# Nanobody substitutions against 50S ribosomal protein L7ae

Target, 50S ribosomal protein L7ae from unclassified Eubacteriales: MNKALGMIGLAKRAGKITSGEFLCEKTIKNGQSHLIIIAADISENAKKAILNACSNYGVEYIEFSSSAELGKAIGADSRMVISVNDENFKNAILSKIERIDE

Starting nanobody, numbered sequentially along the chain: EVQLVESGGGTVQPGGSLRLSCEVSGTISRIYALGWDRQAPGKQRELVATINSDGRTTYADSVKGRFAISRDKDKNTVYLEMNNLKPEDTAVYYCDVGFTSPGSGEIIESWGQGTQVTVSS

Predicted complex (target, then binder):
């Protein structure tokens, strides 16, 4: 369906995705995260926590899609936060998102 | 350009076994994941099994304990051993690969033409 969601799914199958607020904060702090994807329907408290971590550790983030769609893309129910742990997949995902905006 | 050639499909009785093979050829820089999908008539394509570059495998719940995915890194070949086959396993099985093209550096996912597996009583 969405090419960006398809690329996120491939990244998951490749072992390059971490999901969930707690685990994503760990990947931000330990330097494994290259991109944080935040669902548009994330709660304000969870959003503040993850964005503070991104700012403190210099990790890029985007707001994209919904928790239902992100969860489905990685074979899960719903996910508010996803960490992309590979630079090549970060670039591939962002490329698909930018093409949608055009 | 990447080509995927599936083989090993056929017709078997319930309880039977088949081994599918997929040879991945062409210009590729890095393989991130290999896998098998299937599509039965009138149904959506579903993921059956995956193996990533670290050797980690995953399986759909419907095939766990009966199917095994493996890879021969020297030949870029992925296998699906299918045991204790059931009528509901009847489908066209597609090999898939996620990889980086050395020319463009782009991450691409490709599928083969498929091989038919029929389990009839």
């Amino acid at each position: 369906m969405n090419k960006a969601l398809g690329m996120i799914g491939l990244a998951k199958r490749a072992g390059k995705i971490t999901s969930g607020e707690f685990l994503c904060e760990k990947t931000i702090k330990n330097g494994q995260s290259h991109l944080i994807i935040i669902a548009a329907d994330i709660s304000e408290n969870a959003k503040k926590a993850i964005l503070n971590a991104c700012s403190n550790y210099g990790v890029e983030y985007i707001e994209f899609s919904s928790s239902a769609e992100l969860g489905k893309a990685i074979g899960a129910d719903s996910r508010m936060v996803i960490s992309v742990n590979d630079e090549n997949f970060k670039n591939a995902i962002l490329s698909k998102i930018e093409r949608i905006d055009e | 350009e990447v080509q995927l050639v599936e083989s090993g499909g056929g017709t078997v009785q319930p309880g039977g076994s088949l081994r599918l093979s997929c040879e991945v050829s062409g210009t590729i820089s890095r393989i991130y994941a290999l896998g098998w999908d299937r599509q039965a008539p009138g149904k959506q394509r579903e993921l059956v099994a995956t193996i990533n570059s670290d050797g980690r495998t995953t399986y759909a719940d419907s095939v766990k304990g009966r199917f095994a995915i493996s890879r021969d890194k020297d030949k870029n070949t992925v296998y699906l051993e299918m045991n204790n086959l059931k009528p509901e396993d009847t489908a066209v099985y597609y090999c898939d690969v996620g990889f980086t093209s050395p020319g463009s550096g782009e991450i691409i996912e490709s599928w083969g033409q498929g091989t038919q597996v029929t389990v009839s009583s």

All structures and binding outcomes here are computed predictions, not measurements.

## Y to M at position 32, A to E at position 33

With Y to M at position 32 and A to E at position 33, predicted affinity is lower than that of the starting design. In the starting CDR1, Y32 rests against target A14 and F89 and hydrogen-bonds to N88, while A33 touches target R13. The variant has no reliable placement, so nothing shows whether E33 could pair with R13. Losing the tyrosine may contribute, but the two effects cannot be separated. The starting design remains the current lead.

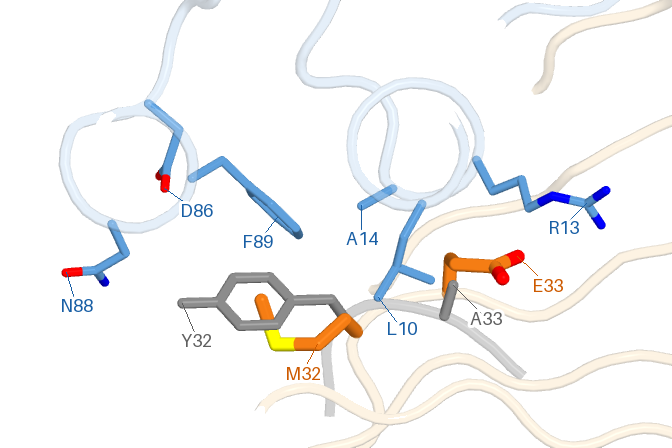
Y to M at position 32 and A to E at position 33 with target L10, R13, A14, D86, N88 and F89, showing old side chains in gray, new ones in orange and target residues in blue. Throughout, dashed lines are the polar contacts of just the one model drawn; some don't hold up in repeat predictions, and the text doesn't count them.

## E to F at position 109

If E to F at position 109 is applied, predicted binding stays about flat. This CDR3 residue trades a salt bridge with target R13 for packing against L10 and R13. Elsewhere, binder D37 gains a salt bridge to R13, and binder Q44 a hydrogen bond to target K72. These gains may offset the lost charge pair. The substitution is not kept.

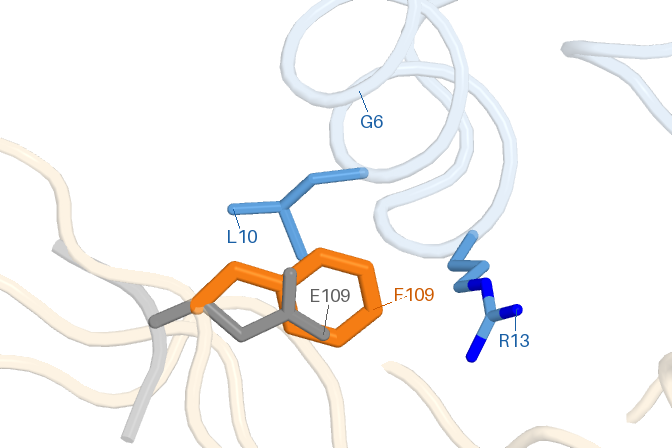
E to F at position 109, with target G6, L10 and R13.

## Y to K at position 32, E to D at position 106

For the variant with Y to K at position 32 and E to D at position 106, the modelled interface binds far worse. Lysine removes the ring that meets target A14 and F89, while aspartate shortens a CDR3 side chain that only grazes target K96. No dependable pose emerges. Position 32 gives up more contacts and is the likelier cause, though this pair cannot establish that. Both are dropped.

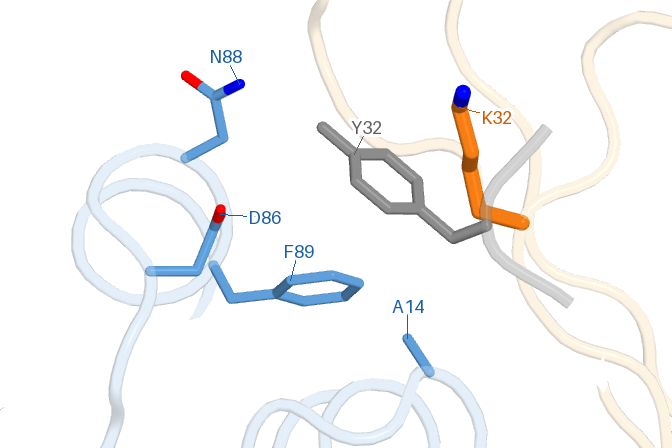
Y to K at position 32, with target A14, D86, N88 and F89.

## Y to R at position 32

With Y to R at position 32, predicted binding falls far below the current lead's. The complex is too uncertain to show new contacts, but this time the loss traces to one position. A flexible, charged side chain is probably a poor replacement for tyrosine against nonpolar target A14 and F89. Y32 stays.

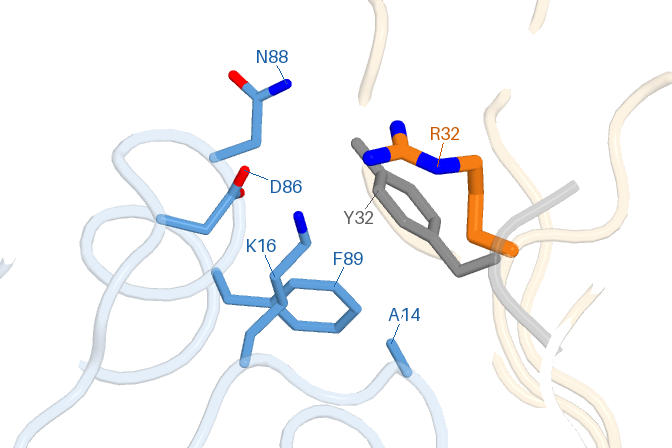
Y to R at position 32, with target A14, K16, D86, N88 and F89.

## T to Y at position 50, I to P at position 108

With T to Y at position 50 and I to P at position 108, the binder is predicted to underperform the current lead by a wide margin. T50 in CDR2 lies against target R13, and I108 in CDR3 brushes target L10. The variant cannot be placed with confidence. Tyrosine might crowd R13, or proline might distort CDR3. Neither is carried forward.

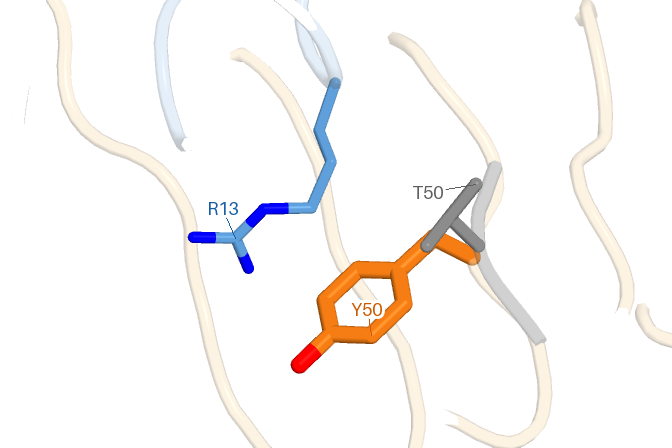
T to Y at position 50 with target R13, the variant laid onto the earlier design's pose.

## A to F at position 33

A to F at position 33 appears to improve predicted binding. Alanine reaches only target R13, whereas phenylalanine covers L10, R13 and A14. Framework D37 also gains a salt bridge to R13. The ring plausibly buries nonpolar surface on this target helix that a methyl group leaves open. This variant becomes the current lead.

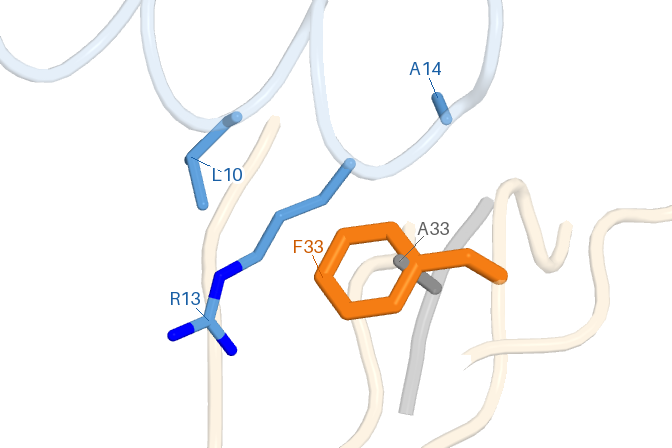
A to F at position 33, with target L10, R13 and A14.

## F to M at position 33, I to A at position 107

With F to M at position 33 and I to A at position 107, predicted affinity is far lower than the current lead's. The pair removes both the ring over target L10, R13 and A14 and the branched CDR3 side chain against target M7, N88 and F89. No trustworthy pose results. Weaker packing at either site could be responsible, and F33 and I107 both stay.

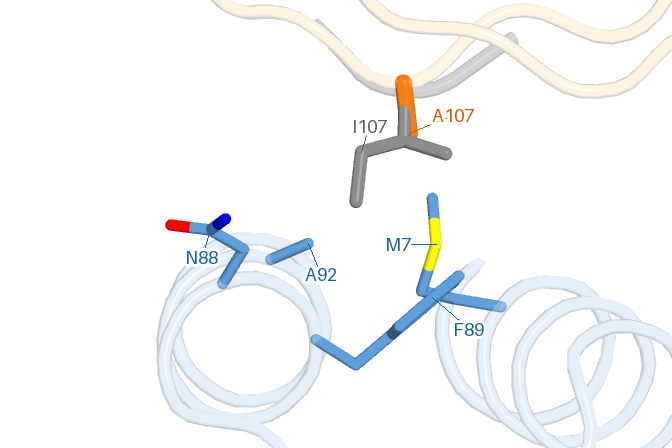
I to A at position 107 with target M7, N88, F89 and A92, the variant laid onto the earlier design's pose.

## Y to T at position 32, F to Y at position 33

If Y to T at position 32 and F to Y at position 33 are applied, predicted binding drops sharply. In the current lead, Y32 hydrogen-bonds to target N88 and touches F89. Threonine may be too short to do so, while Y33 adds a hydroxyl to the ring that covers target L10, R13 and A14. The pose is unresolved and the causes are confounded. The pair is set aside.

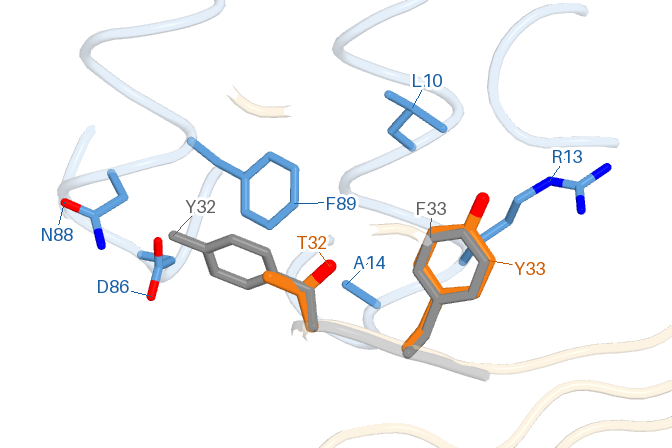
Y to T at position 32 and F to Y at position 33, with target L10, R13, A14, D86, N88 and F89.

## D to W at position 54

For the variant with D to W at position 54, the interface is predicted to bind much worse. D54 in CDR2 has no consistent target contact, and the variant has no reliable pose, so contacts do not explain the loss. An effect on loop shape or charge is possible. D54 stays.

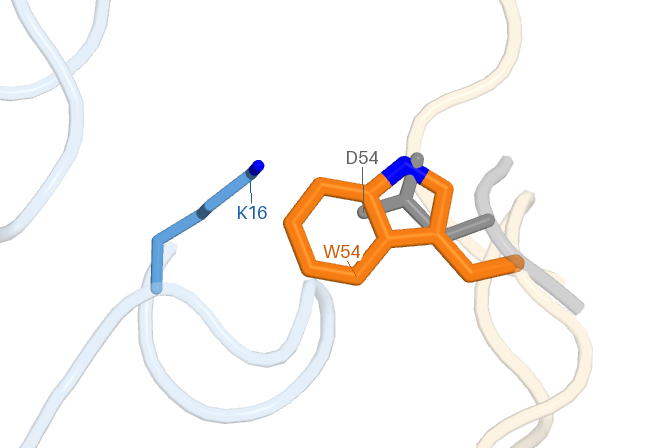
D to W at position 54, with target K16.

## E to D at position 106

With E to D at position 106, predicted binding parallels the current lead's. Aspartate forms a salt bridge with target K96, which glutamate only skims. A charge pair at the interface's edge may add little because water competes for both partners. The result also points toward K32 as the problem in the earlier pair, although the background now differs. The substitution is not kept.

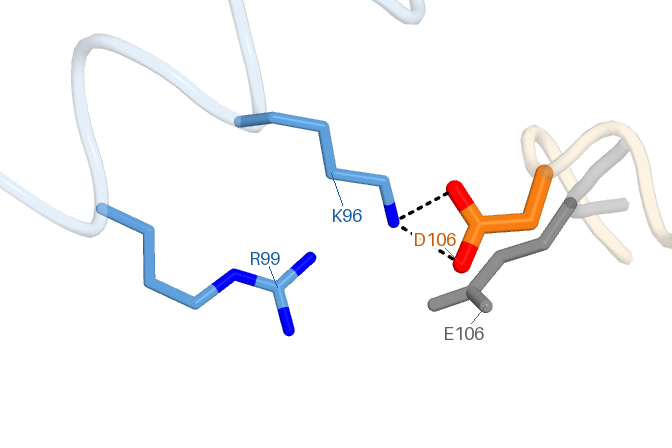
E to D at position 106, with target K96 and R99.

## Y to H at position 32, F to D at position 33

With Y to H at position 32 and F to D at position 33, the modelled binder falls far short of the current lead. Histidine offers target N88 and F89 a smaller ring, and aspartate puts a charge where phenylalanine covers target L10, R13 and A14. No credible complex is found. Either change could disrupt packing, and both are discarded.

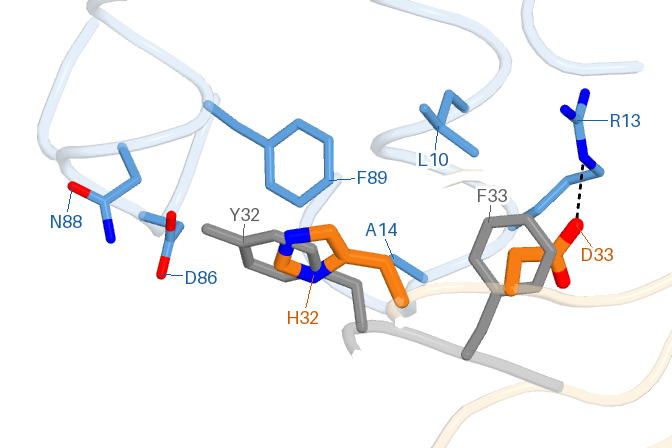
Y to H at position 32 and F to D at position 33, with target L10, R13, A14, D86, N88 and F89.

## Y to W at position 32

Y to W at position 32 appears to strengthen predicted binding. The hydrogen bond to target N88 disappears, but tryptophan lies against N88 and F89 and extends to the target loop residues K16 and D86. The broader contact seems to outweigh the lost bond. This variant, carrying W32 and F33, becomes the current lead.

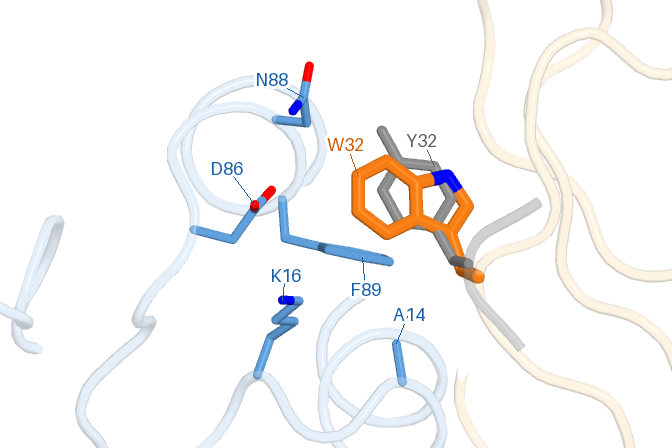
Y to W at position 32, with target A14, K16, D86, N88 and F89.

## I to M at position 107

With I to M at position 107, predicted affinity is far lower than the current lead's. Methionine meets the same target residues, M7, N88 and F89, while binder T50 loses contact with target R13. This modest change in contacts does not readily explain so large a drop. Isoleucine's stiffer, branched shape may seat the nanobody better. I107 stays.

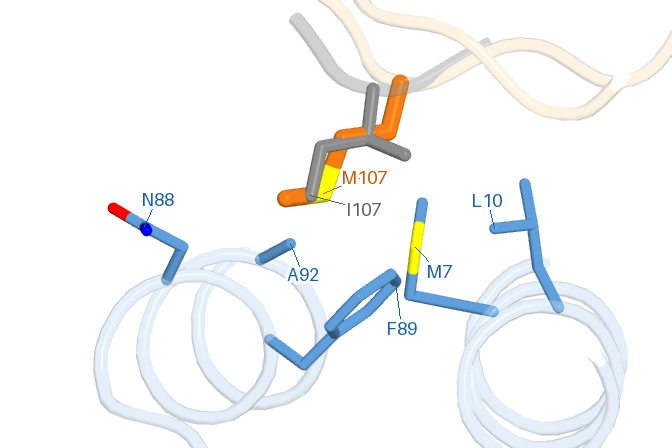
I to M at position 107, with target M7, L10, N88, F89 and A92.

## D to W at position 96

If D to W at position 96 is applied, predicted binding goes down steeply. D96 in CDR3 forms a salt bridge with target R13, whereas tryptophan only leans against that arginine. A bulky ring probably fits poorly here and leaves R13 short of a polar partner. The substitution is dropped.

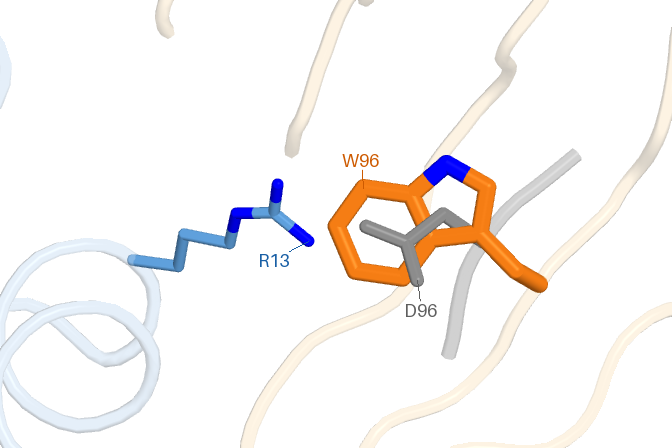
D to W at position 96, with target R13.

## W to F at position 32

For the variant with W to F at position 32, the computed interface binds far worse. Phenylalanine retains target F89 but loses K16, D86 and N88. Aromatic character alone seems insufficient, since this ring has neither tryptophan's reach nor the hydroxyl that lets tyrosine bond to N88. W32 stays.

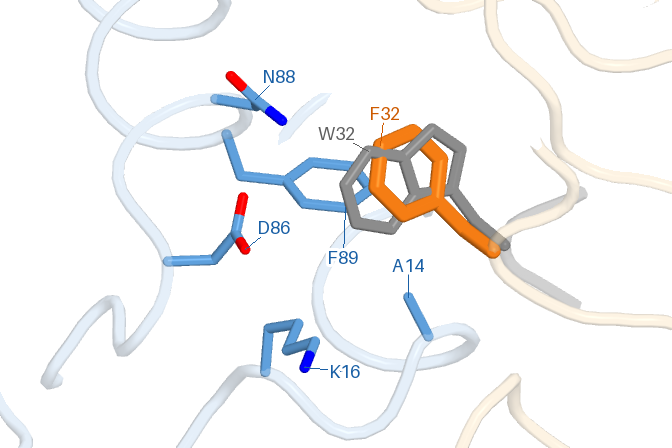
W to F at position 32, with target A14, K16, D86, N88 and F89.

## D to N at position 96, E to Q at position 109

With D to N at position 96 and E to Q at position 109, predicted binding outperforms the current lead's. Both acids lose their salt bridges to target R13. N96 hydrogen-bonds to it instead, and Q109 keeps the glutamate's contact with target L10. Binder D37 still pairs with R13, so one acid may suffice, with neutral amides reducing repulsion and the cost of burying charge. Neither substitution can be credited alone, and both are kept.

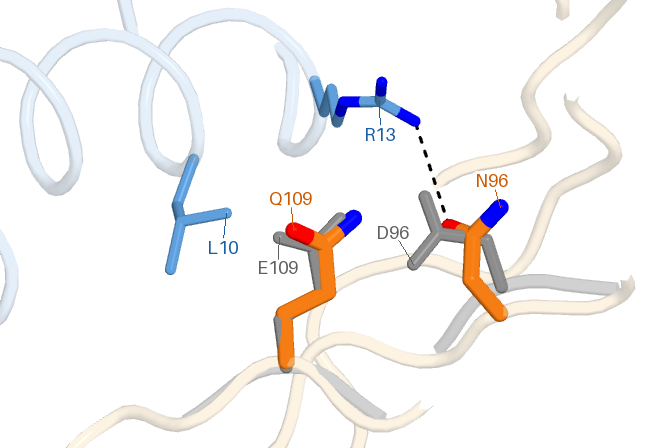
D to N at position 96 and E to Q at position 109, with target L10 and R13.

## The resulting design

The best design overall carries W32, F33, N96 and Q109. It has a confidently modelled interface and is predicted to bind far better than the starting nanobody.

Final sequence: EVQLVESGGGTVQPGGSLRLSCEVSGTISRIWFLGWDRQAPGKQRELVATINSDGRTTYADSVKGRFAISRDKDKNTVYLEMNNLKPEDTAVYYCNVGFTSPGSGEIIQSWGQGTQVTVSS

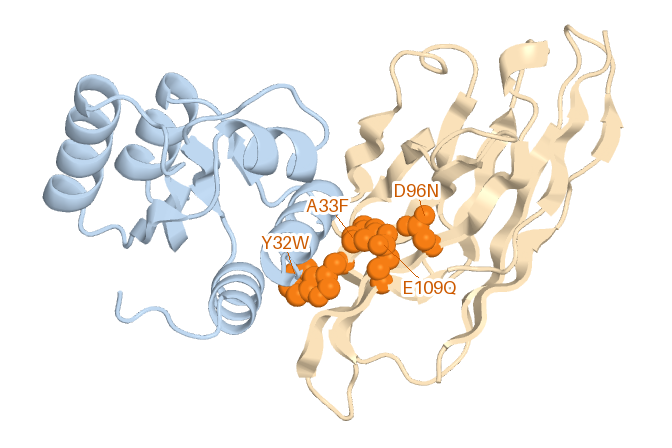
The whole final complex, with the target in pale blue, the binder in pale orange and side chains that differ from the start as orange spheres.

## What this target wants from a binder

The predictions favor two neighboring aromatics in CDR1: tryptophan at position 32, spanning target K16, D86, N88 and F89, and phenylalanine at position 33, covering target L10, R13 and A14. At position 107 they favor isoleucine against target M7, N88 and F89.

Around target R13, the favored arrangement is one salt bridge from binder D37, a hydrogen bond from N96 and packing from L47 and T50, with neutral Q109 against target L10. Binder N52 touches target A14 and hydrogen-bonds to its backbone. D37, L47 and N52 are never varied, so their roles rest on modelled contacts alone.

The predictions disfavor arginine or phenylalanine at position 32, methionine at 107, and tryptophan at 54 or 96. Every pair that replaces Y32 or F33 also fares worse, as does Y50 with P108, though individual blame is uncertain. Extra salt bridges are no guarantee: the one to target K96 brings no clear predicted gain, and the best design gives up two to R13.